The target is a GajA/Old nuclease/RecF-like AAA domain-containing endonuclease from Cyanophyceae, possibly just one domain of it. Its site is mostly helical, with tyrosines set among acidic residues and lysines.

Target sequence: MEKIEIKEFAGIKDITIEVKQINILIGPQASGKSIIAKLLYYFKNFIFEIMDAAEELKSVRDLNKEYQQKFKDYFPPSSWGNRNFSIRYYLNLDSIEISRKKPRLKLKHLT

Starting antibody Fv: VH: QVQLQQSGTELVMPGASVKMSCKASGYTFTDLGFHWVKQRPGQGLEWIGSIHPIFNYVSHNEKFKGKATLTVDESSSTAYMQLSSLTSEDSAVYFCSRWVKFTSGPNYWGQGTSVTVSS VL: DIVLTQSPAILSVSPGERVSFSCRASQNVYSSLHWYQQRTNESPRLIIKYAKALQSGIPSRFSGSGSGTDFTLSINSVESEDIADYYCQQYFSSTLTFGGGTKLELK

Predicted structure:
Amino acid sequence: MEKIEIKEFAGIKDITIEVKQINILIGPQASGKSIIAKLLYYFKNFIFEIMDAAEELKSVRDLNKEYQQKFKDYFPPSSWGNRNFSIRYYLNLDSIEISRKKPRLKLKHLT
Amino acid sequence: QVQLQQSGTELVMPGASVKMSCKASGYTFTDLGFHWVKQRPGQGLEWIGSIHPIFNYVSHNEKFKGKATLTVDESSSTAYMQLSSLTSEDSAVYFCSRWVKFTSGPNYWGQGTSVTVSS
Amino acid sequence: DIVLTQSPAILSVSPGERVSFSCRASQNVYSSLHWYQQRTNESPRLIIKYAKALQSGIPSRFSGSGSGTDFTLSINSVESEDIADYYCQQYFSSTLTFGGGTKLELK
């Protein structure tokens, strides 16, 4: 099971998409500039880095800092909109959530 | 064994375009992105950008936006980079690579493609 | 962009000596830093990942230390096969950058 939930982010009010259906919506030749494609790339990289960090004894806390910075790099704060937001990515039993509850950005991995 | 085989040396004229290839053998292609790195003669390494085959997501070094176009053909396990509007500053060796960032497995680099822009 | 400054530009040492390579980042990159070796006319090769972790297949005489802004690559006892250029590279930001490199020579 792989899905993404987006609330109040970058002009998106509330959407939930199963990743199986994303090829239909974006197409296999979709540009890497779509918000959905960038989010999926971001979350998949983070999950792979968490798995790698356990094997390599890398600090998960430092990895969290890296990915908060990468989120701002991919999505400049001016592009987020003016509201609190949440984005949650699900892969089987794992989920990653990034949220803004002003003034804080939080990135969490939940198993 | 995974290998990255790059296309051969290019001698090109200023203002032209060149398209080079990087063919992956082995089966890690579908799970990993390709990175492209520039190295001018006697100088260090400079990251150009990356392309991930899933969704064809491209990340560019801002310096190379408009200069380098990255594509991938999943059916042939081949990544491509096209350089446009060539000048003497584009004369370099260009490496493709799959970096450890997405796995803790082997880091593979192609042998490099030499591009010389003649006047 | 995050600037990585490597020093010195050239290290000349005798075989068997310990050598250290310096890399300084223009901002905190935590441990998101790799080290590469590039021998003459070869492609780069990853030797240290995550600032400190030895890549599989790399001799144990290589080690990495540091975090934040100051990083060190060390070779405990230099061998002739270690003659190469050495580069640090950060991946803390989405724009990857390399240091300018340090050339290792044997006396």

All structures and binding outcomes here are computed, not measured. Numbering is sequential along each chain, and residues without a heavy-chain or light-chain label belong to the target.

Initially, the heavy chain gathers aromatic rings around Tyr41, while the light chain covers the charged stretch from Glu56 to Tyr74. Each design is built on the best so far, called the template.

## Design 1

Heavy-chain Lys101→Arg ranks lower than the starting template. Lysine only grazes Glu49, whereas arginine lies against Glu49 and Asp52. However, the binder shifts and heavy-chain Phe102 leaves Tyr41 and Asn45, which may outweigh the gain.

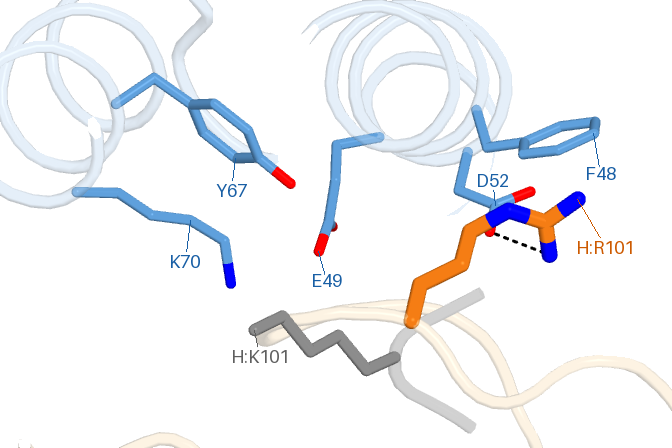
Heavy-chain Lys101→Arg near Glu49 and Asp52, with the old side chain gray, the new one orange and target residues blue. The close-ups each come from a single predicted structure, whose polar contacts are dashed; the discussion ignores those that don't recur across predictions.

## Design 2

Heavy-chain Tyr57→Leu with light-chain Phe92→Trp is expected to reduce affinity sharply. The original tyrosine covers Lys38 and Tyr41, and the phenylalanine spans Lys65, Glu66 and Gln69. No reliable pose emerges to show which substitution is responsible.

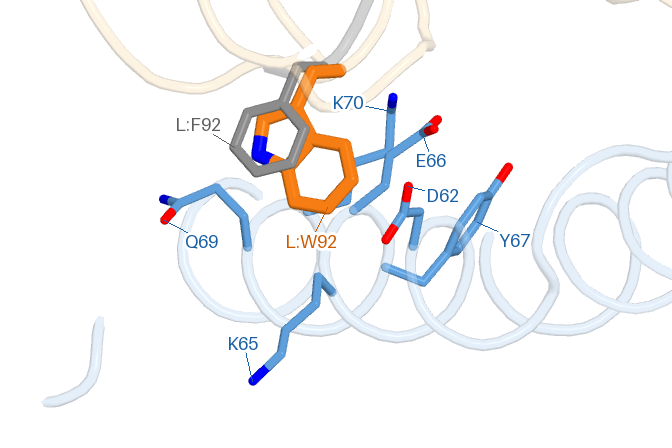
Light-chain Phe92→Trp, overlaid on the template's pose near Lys65, Glu66 and Gln69.

## Design 3

Light-chain Ser94→Thr ranks far higher and becomes the template. Threonine keeps serine's contact with Tyr74 but gives up Asp73. The pose shifts, bringing heavy-chain Ile54 onto Leu40 and light-chain Tyr30 onto Glu66. The added methyl may favor a better overall fit, though the local contacts do not explain so large a gain.

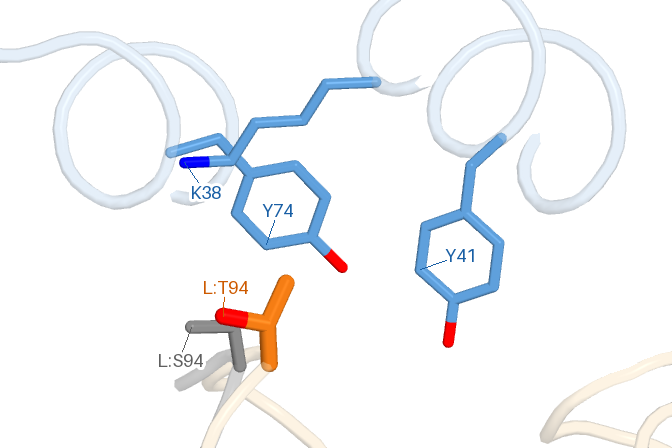
Light-chain Ser94→Thr near Tyr74, with the old binder overlaid on the new pose.

## Design 4

With heavy-chain Tyr57→Phe, predicted affinity decreases. Without its hydroxyl, the ring still meets Lys38 and Tyr41 but loses Ala37. Heavy-chain Ile54 also leaves Leu40, suggesting that the hydroxyl helps seat this loop in the current pose.

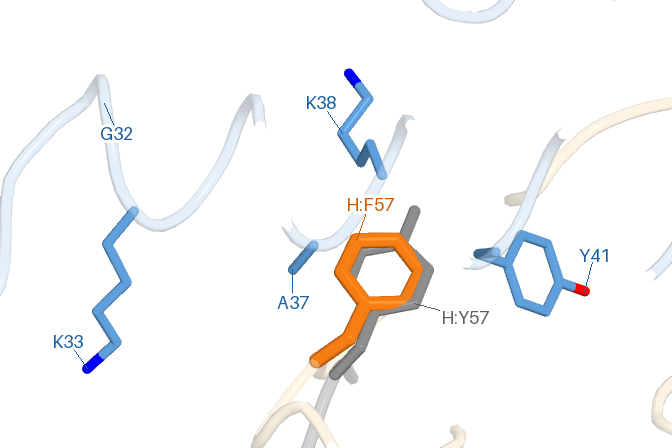
Heavy-chain Tyr57→Phe beside Ala37, Lys38 and Tyr41.

## Design 5

Heavy-chain Phe102→Lys ranks far worse. Phenylalanine nestles among Tyr41, Asn45 and Phe48, and the variant cannot be placed with confidence. A charged amine probably suits this largely aromatic patch poorly.

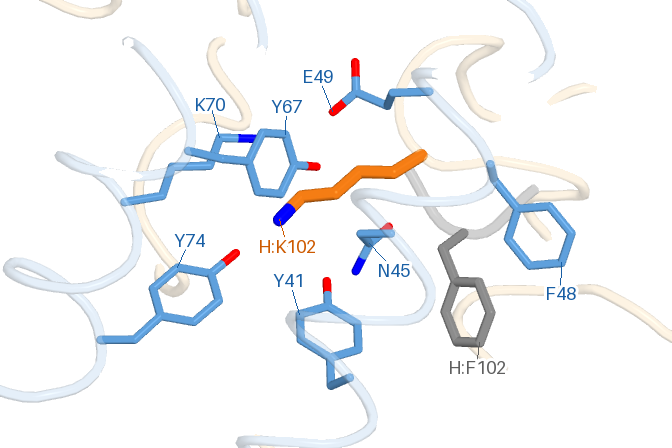
Heavy-chain Phe102→Lys, overlaid on the template's pose near Tyr41, Asn45 and Phe48.

## Design 6

Combining heavy-chain Tyr57→Asn, heavy-chain Ser104→Val and light-chain Ser31→Arg greatly decreases predicted affinity. Asparagine only brushes Lys38, where tyrosine covers Ala37, Lys38 and Tyr41. Valine loosens the contact with Glu49, and arginine scarcely reaches Leu57 and Asp62. Lost ring packing is a plausible cause, but the effects cannot be separated.

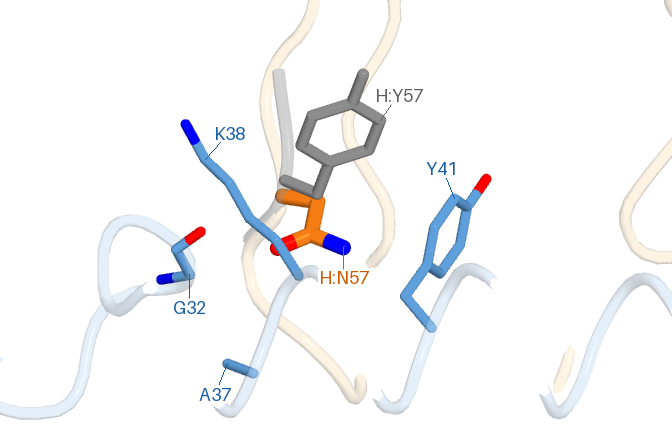
Heavy-chain Tyr57→Asn near Lys38 and Tyr41, with the old binder overlaid on the new pose.

## Design 7

Heavy-chain His52→Glu plus heavy-chain Phe102→Leu ranks much lower. Glutamate trades histidine's packing on Tyr41 for a hydrogen bond to Tyr74. Leucine keeps Tyr41 and Asn45 and exchanges Phe48 for Tyr67. These contacts look reasonable, so the cost may lie in the shifted pose, which sheds heavy-chain contacts with Ile22, Asn23 and Leu40.

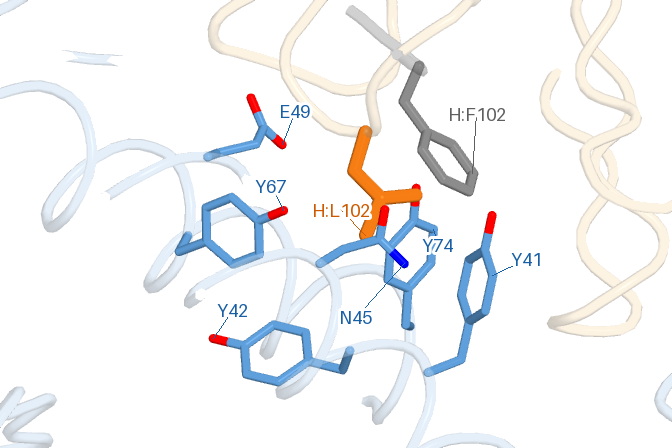
Heavy-chain Phe102→Leu near Tyr41, Asn45 and Tyr67, with the old binder overlaid on the new pose.

## Design 8

Together, heavy-chain Tyr57→Phe, heavy-chain Phe102→Leu and light-chain Ser93→Arg are expected to enhance affinity, and all enter the template. Where serine hardly reaches the target, arginine lies along Gln69 and forms a salt bridge with Asp73. Leucine meets Tyr41, Asn45 and Tyr74, while the new phenylalanine retains Lys38 and Tyr41.

The salt bridge is an appealing explanation, though it is not tested alone. The Ile22, Asn23 and Leu40 contacts vanish here too, so their loss cannot fully explain Design 7.

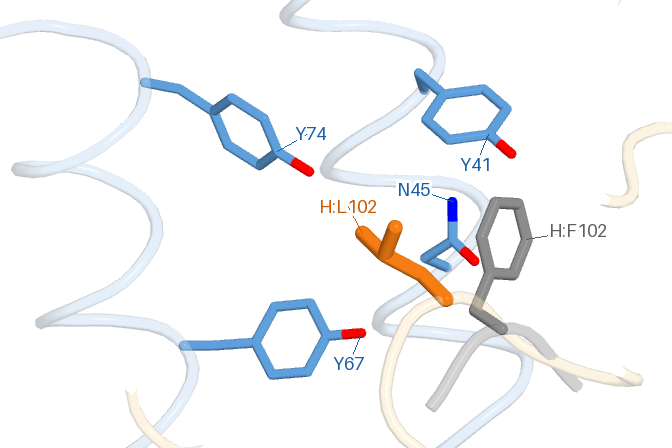
Heavy-chain Phe102→Leu near Tyr41, Asn45 and Tyr74, with the old binder overlaid on the new pose.

## Design 9

Light-chain Ser31→Lys with light-chain Arg93→Tyr ranks far worse. Lysine loses serine's hydrogen bond to Asp62, despite its complementary charge. Tyrosine keeps Gln69 but cannot replace the Asp73 salt bridge. Either polar loss could contribute.

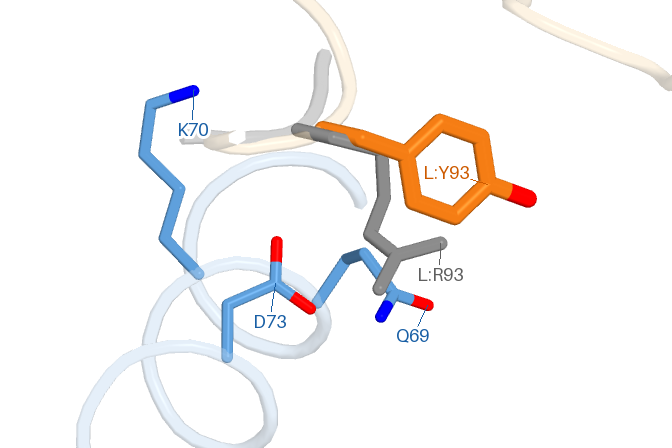
Light-chain Arg93→Tyr beside Gln69 and Asp73.

## Design 10

For heavy-chain Phe55→Val, heavy-chain Lys101→Pro and light-chain Phe92→His, predicted affinity decreases steeply. Valine contacts Lys38 and Tyr41 instead of Ala37. Proline removes the salt bridge that lysine makes with Asp52 in this template, and may reshape the loop. Histidine holds Glu66 but loses Lys65, Gln69 and the backbone hydrogen bond to Lys70. No single cause is isolated.

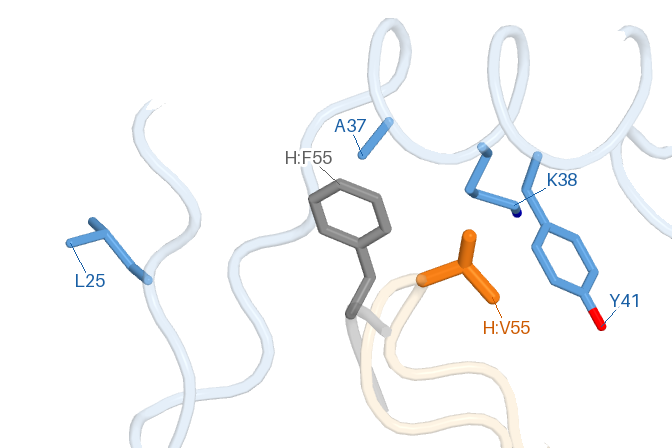
Heavy-chain Phe55→Val beside Ala37, Lys38 and Tyr41.

## Design 11

Light-chain Tyr91→Lys is expected to reduce affinity greatly. The backbone hydrogen bond to Lys70 survives, but the hydrogen bond to Lys58 and the packing against Glu66 disappear. Tyrosine seems to fit because it supplies both a broad ring and a polar tip.

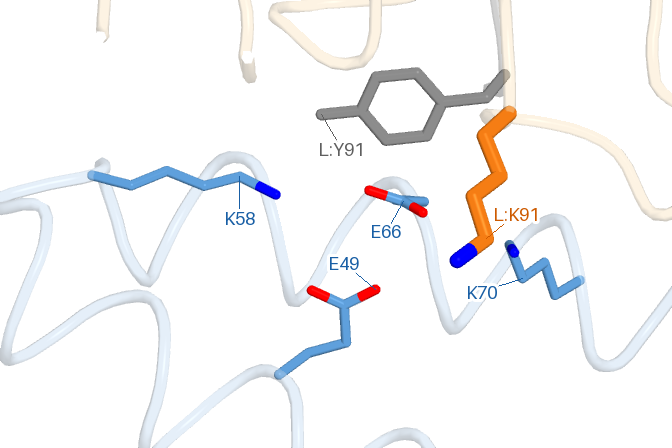
Light-chain Tyr91→Lys among Lys58, Glu66 and Lys70.

## Design 12

Pairing heavy-chain Thr103→Tyr with light-chain Phe92→Gln gives a design that ranks far lower. Tyrosine trades threonine's Lys70 contact for Phe48, Glu49 and a hydrogen bond to Asp52. Glutamine keeps only Glu66 among phenylalanine's partners. The lost light-chain ring may be costly, or the bulkier heavy-chain loop may displace the binder.

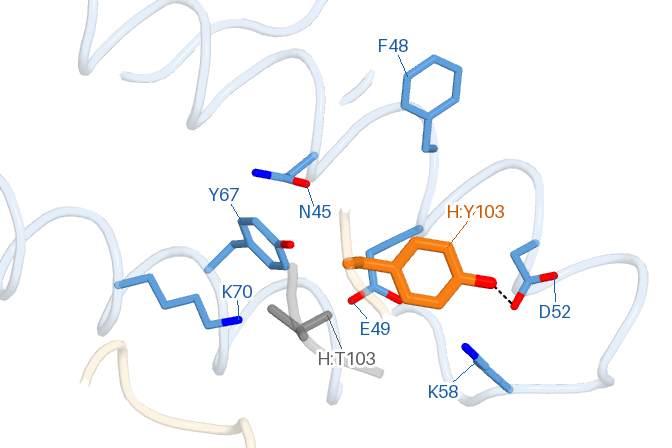
Heavy-chain Thr103→Tyr near Phe48, Glu49 and Asp52.

## Design 13

Heavy-chain Lys101→Arg, made on the current template, ranks about the same and is not kept. Arginine preserves the Phe48 contact and the Asp52 salt bridge while dropping Glu49. Either positive side chain appears adequate here. The contrast with Design 1 shows that a substitution's effect depends on its surroundings.

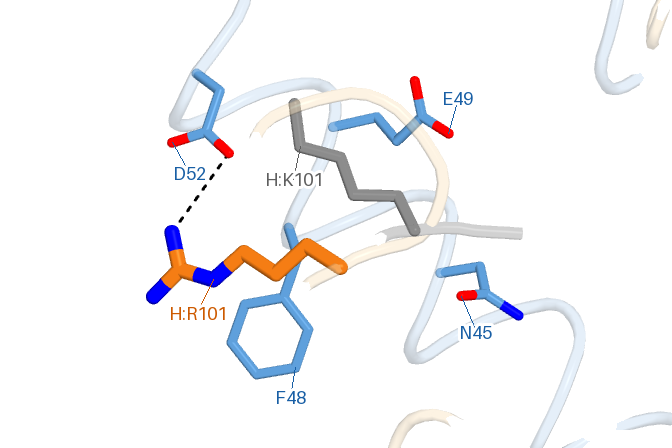
Heavy-chain Lys101→Arg beside Phe48, Glu49 and Asp52.

## Design 14

Light-chain Thr94→Asn ranks much worse. Threonine now rests against Lys70, Asp73 and Tyr74, with a backbone hydrogen bond to Asp73, whereas asparagine yields no dependable pose. Since threonine also outranks serine, its compact, methyl-bearing branch probably matters more than polarity alone.

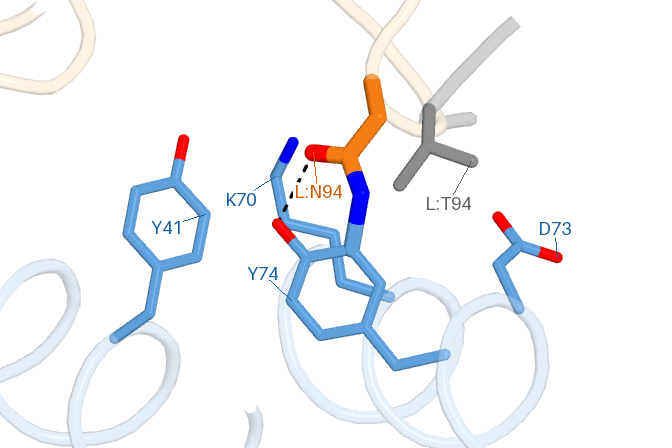
Light-chain Thr94→Asn, overlaid on the template's pose near Lys70, Asp73 and Tyr74.

## Design 15

With light-chain Tyr30→Ala and light-chain Lys49→Glu, predicted affinity decreases markedly. Alanine retains Asp62 but no longer reaches Lys65. The framework charge reversal swaps a salt bridge with Glu56 for one with Lys58, and puts glutamate close to the like-charged Asp52. Repulsion and lost packing may both contribute.

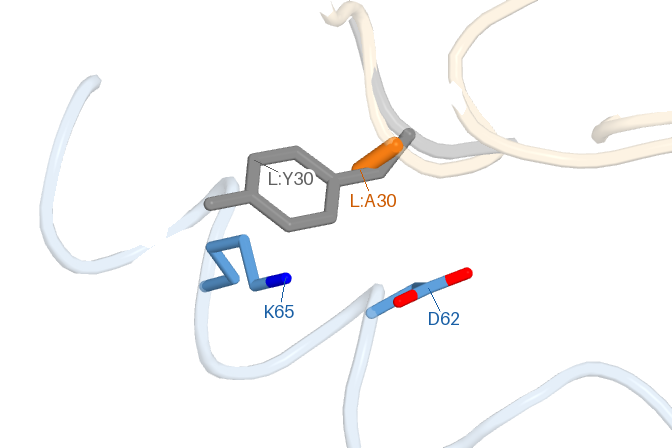
Light-chain Tyr30→Ala beside Asp62 and Lys65.

## Design 16

The combination of heavy-chain Val100→Ile, light-chain Tyr30→Ile and light-chain Tyr91→His ranks lower. Heavy-chain position 100 makes no lasting contact either way, and light-chain Ile30 preserves contact with Asp62 and Lys65. Histidine loses Lys58 and Glu66, as lysine does in Design 11, making it a likely but unproven cause.

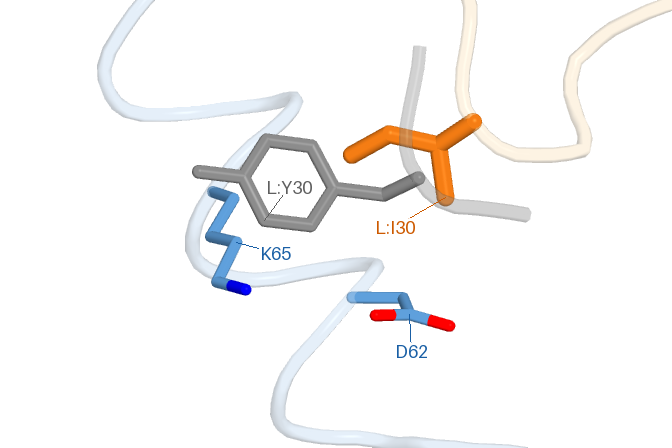
Light-chain Tyr30→Ile beside Asp62 and Lys65.

## Design 17

With heavy-chain His52→Glu and heavy-chain Phe55→Ile, predicted affinity increases, and both are kept. Where histidine simply rests on Tyr41, glutamate hydrogen-bonds to Tyr41 and Tyr74, whose hydroxyls are natural donors to a carboxylate. Isoleucine meets Lys38, Tyr41 and Tyr74 in place of Ala37, while heavy-chain Phe57 leaves Lys38 and Tyr41. The same glutamate appears in the much lower-ranked Design 7, so any benefit probably depends on its neighbors.

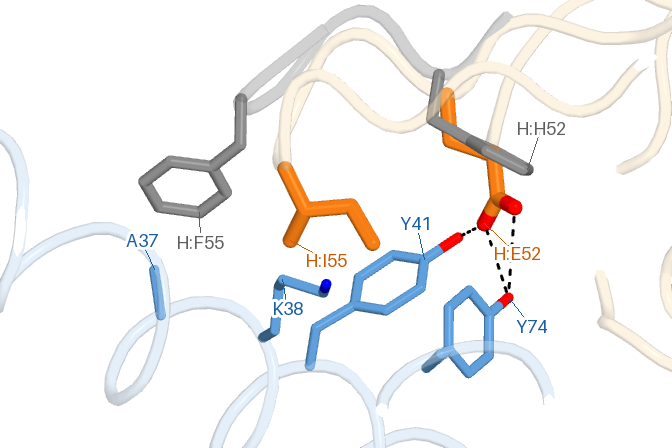
Heavy-chain His52→Glu and heavy-chain Phe55→Ile near Lys38, Tyr41 and Tyr74, with the old binder overlaid on the new pose.

## The resulting binder

Design 17 is the best overall, ranking far above the start with a confidently predicted interface. It carries heavy-chain His52→Glu, Phe55→Ile, Tyr57→Phe and Phe102→Leu, along with light-chain Ser93→Arg and Ser94→Thr.

Final sequence: VH: QVQLQQSGTELVMPGASVKMSCKASGYTFTDLGFHWVKQRPGQGLEWIGSIEPIINFVSHNEKFKGKATLTVDESSSTAYMQLSSLTSEDSAVYFCSRWVKLTSGPNYWGQGTSVTVSS VL: DIVLTQSPAILSVSPGERVSFSCRASQNVYSSLHWYQQRTNESPRLIIKYAKALQSGIPSRFSGSGSGTDFTLSINSVESEDIADYYCQQYFRTTLTFGGGTKLELK

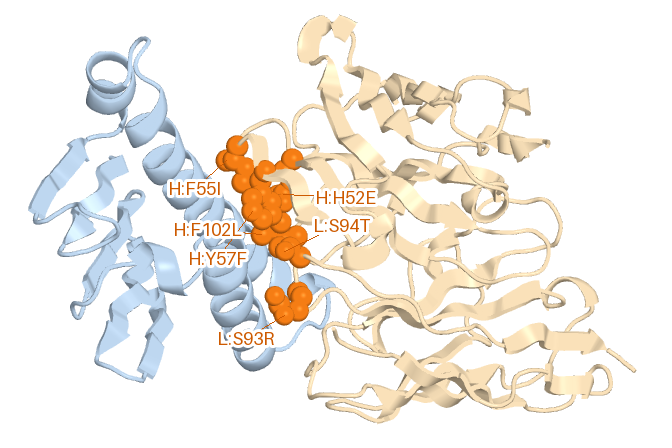
The final complex, with the target pale blue, the binder pale orange and side chains that differ from the start as orange spheres.

## What the predictions favor

Around Tyr41 and Tyr74, the predictions favor nonpolar packing beside a hydrogen-bond acceptor, supplied jointly by heavy-chain Ile55, Phe57, Leu102 and Glu52. Light-chain position 94 also borders Tyr74 and prefers threonine, the only substitution that improves the ranking on its own.

Along the charged surface, they favor positive side chains that reach acidic partners: heavy-chain Lys101 (or arginine) for Asp52, light-chain Lys49 for Glu56 and light-chain Arg93 for Asp73. Light-chain Tyr91 links Lys58 and Glu66, while light-chain Tyr30 and Phe92 give broad cover around Lys65. Small, polar light-chain Ser31 hydrogen-bonds to Asp62.

The clearest things to avoid are lysine at heavy-chain 102 or light-chain 91, and asparagine at light-chain 94. Combined substitutions also argue, less directly, against replacing light-chain Phe92, removing the salt bridges or placing an acid near Asp52. A new local contact is best judged alongside what happens to the rest of the interface.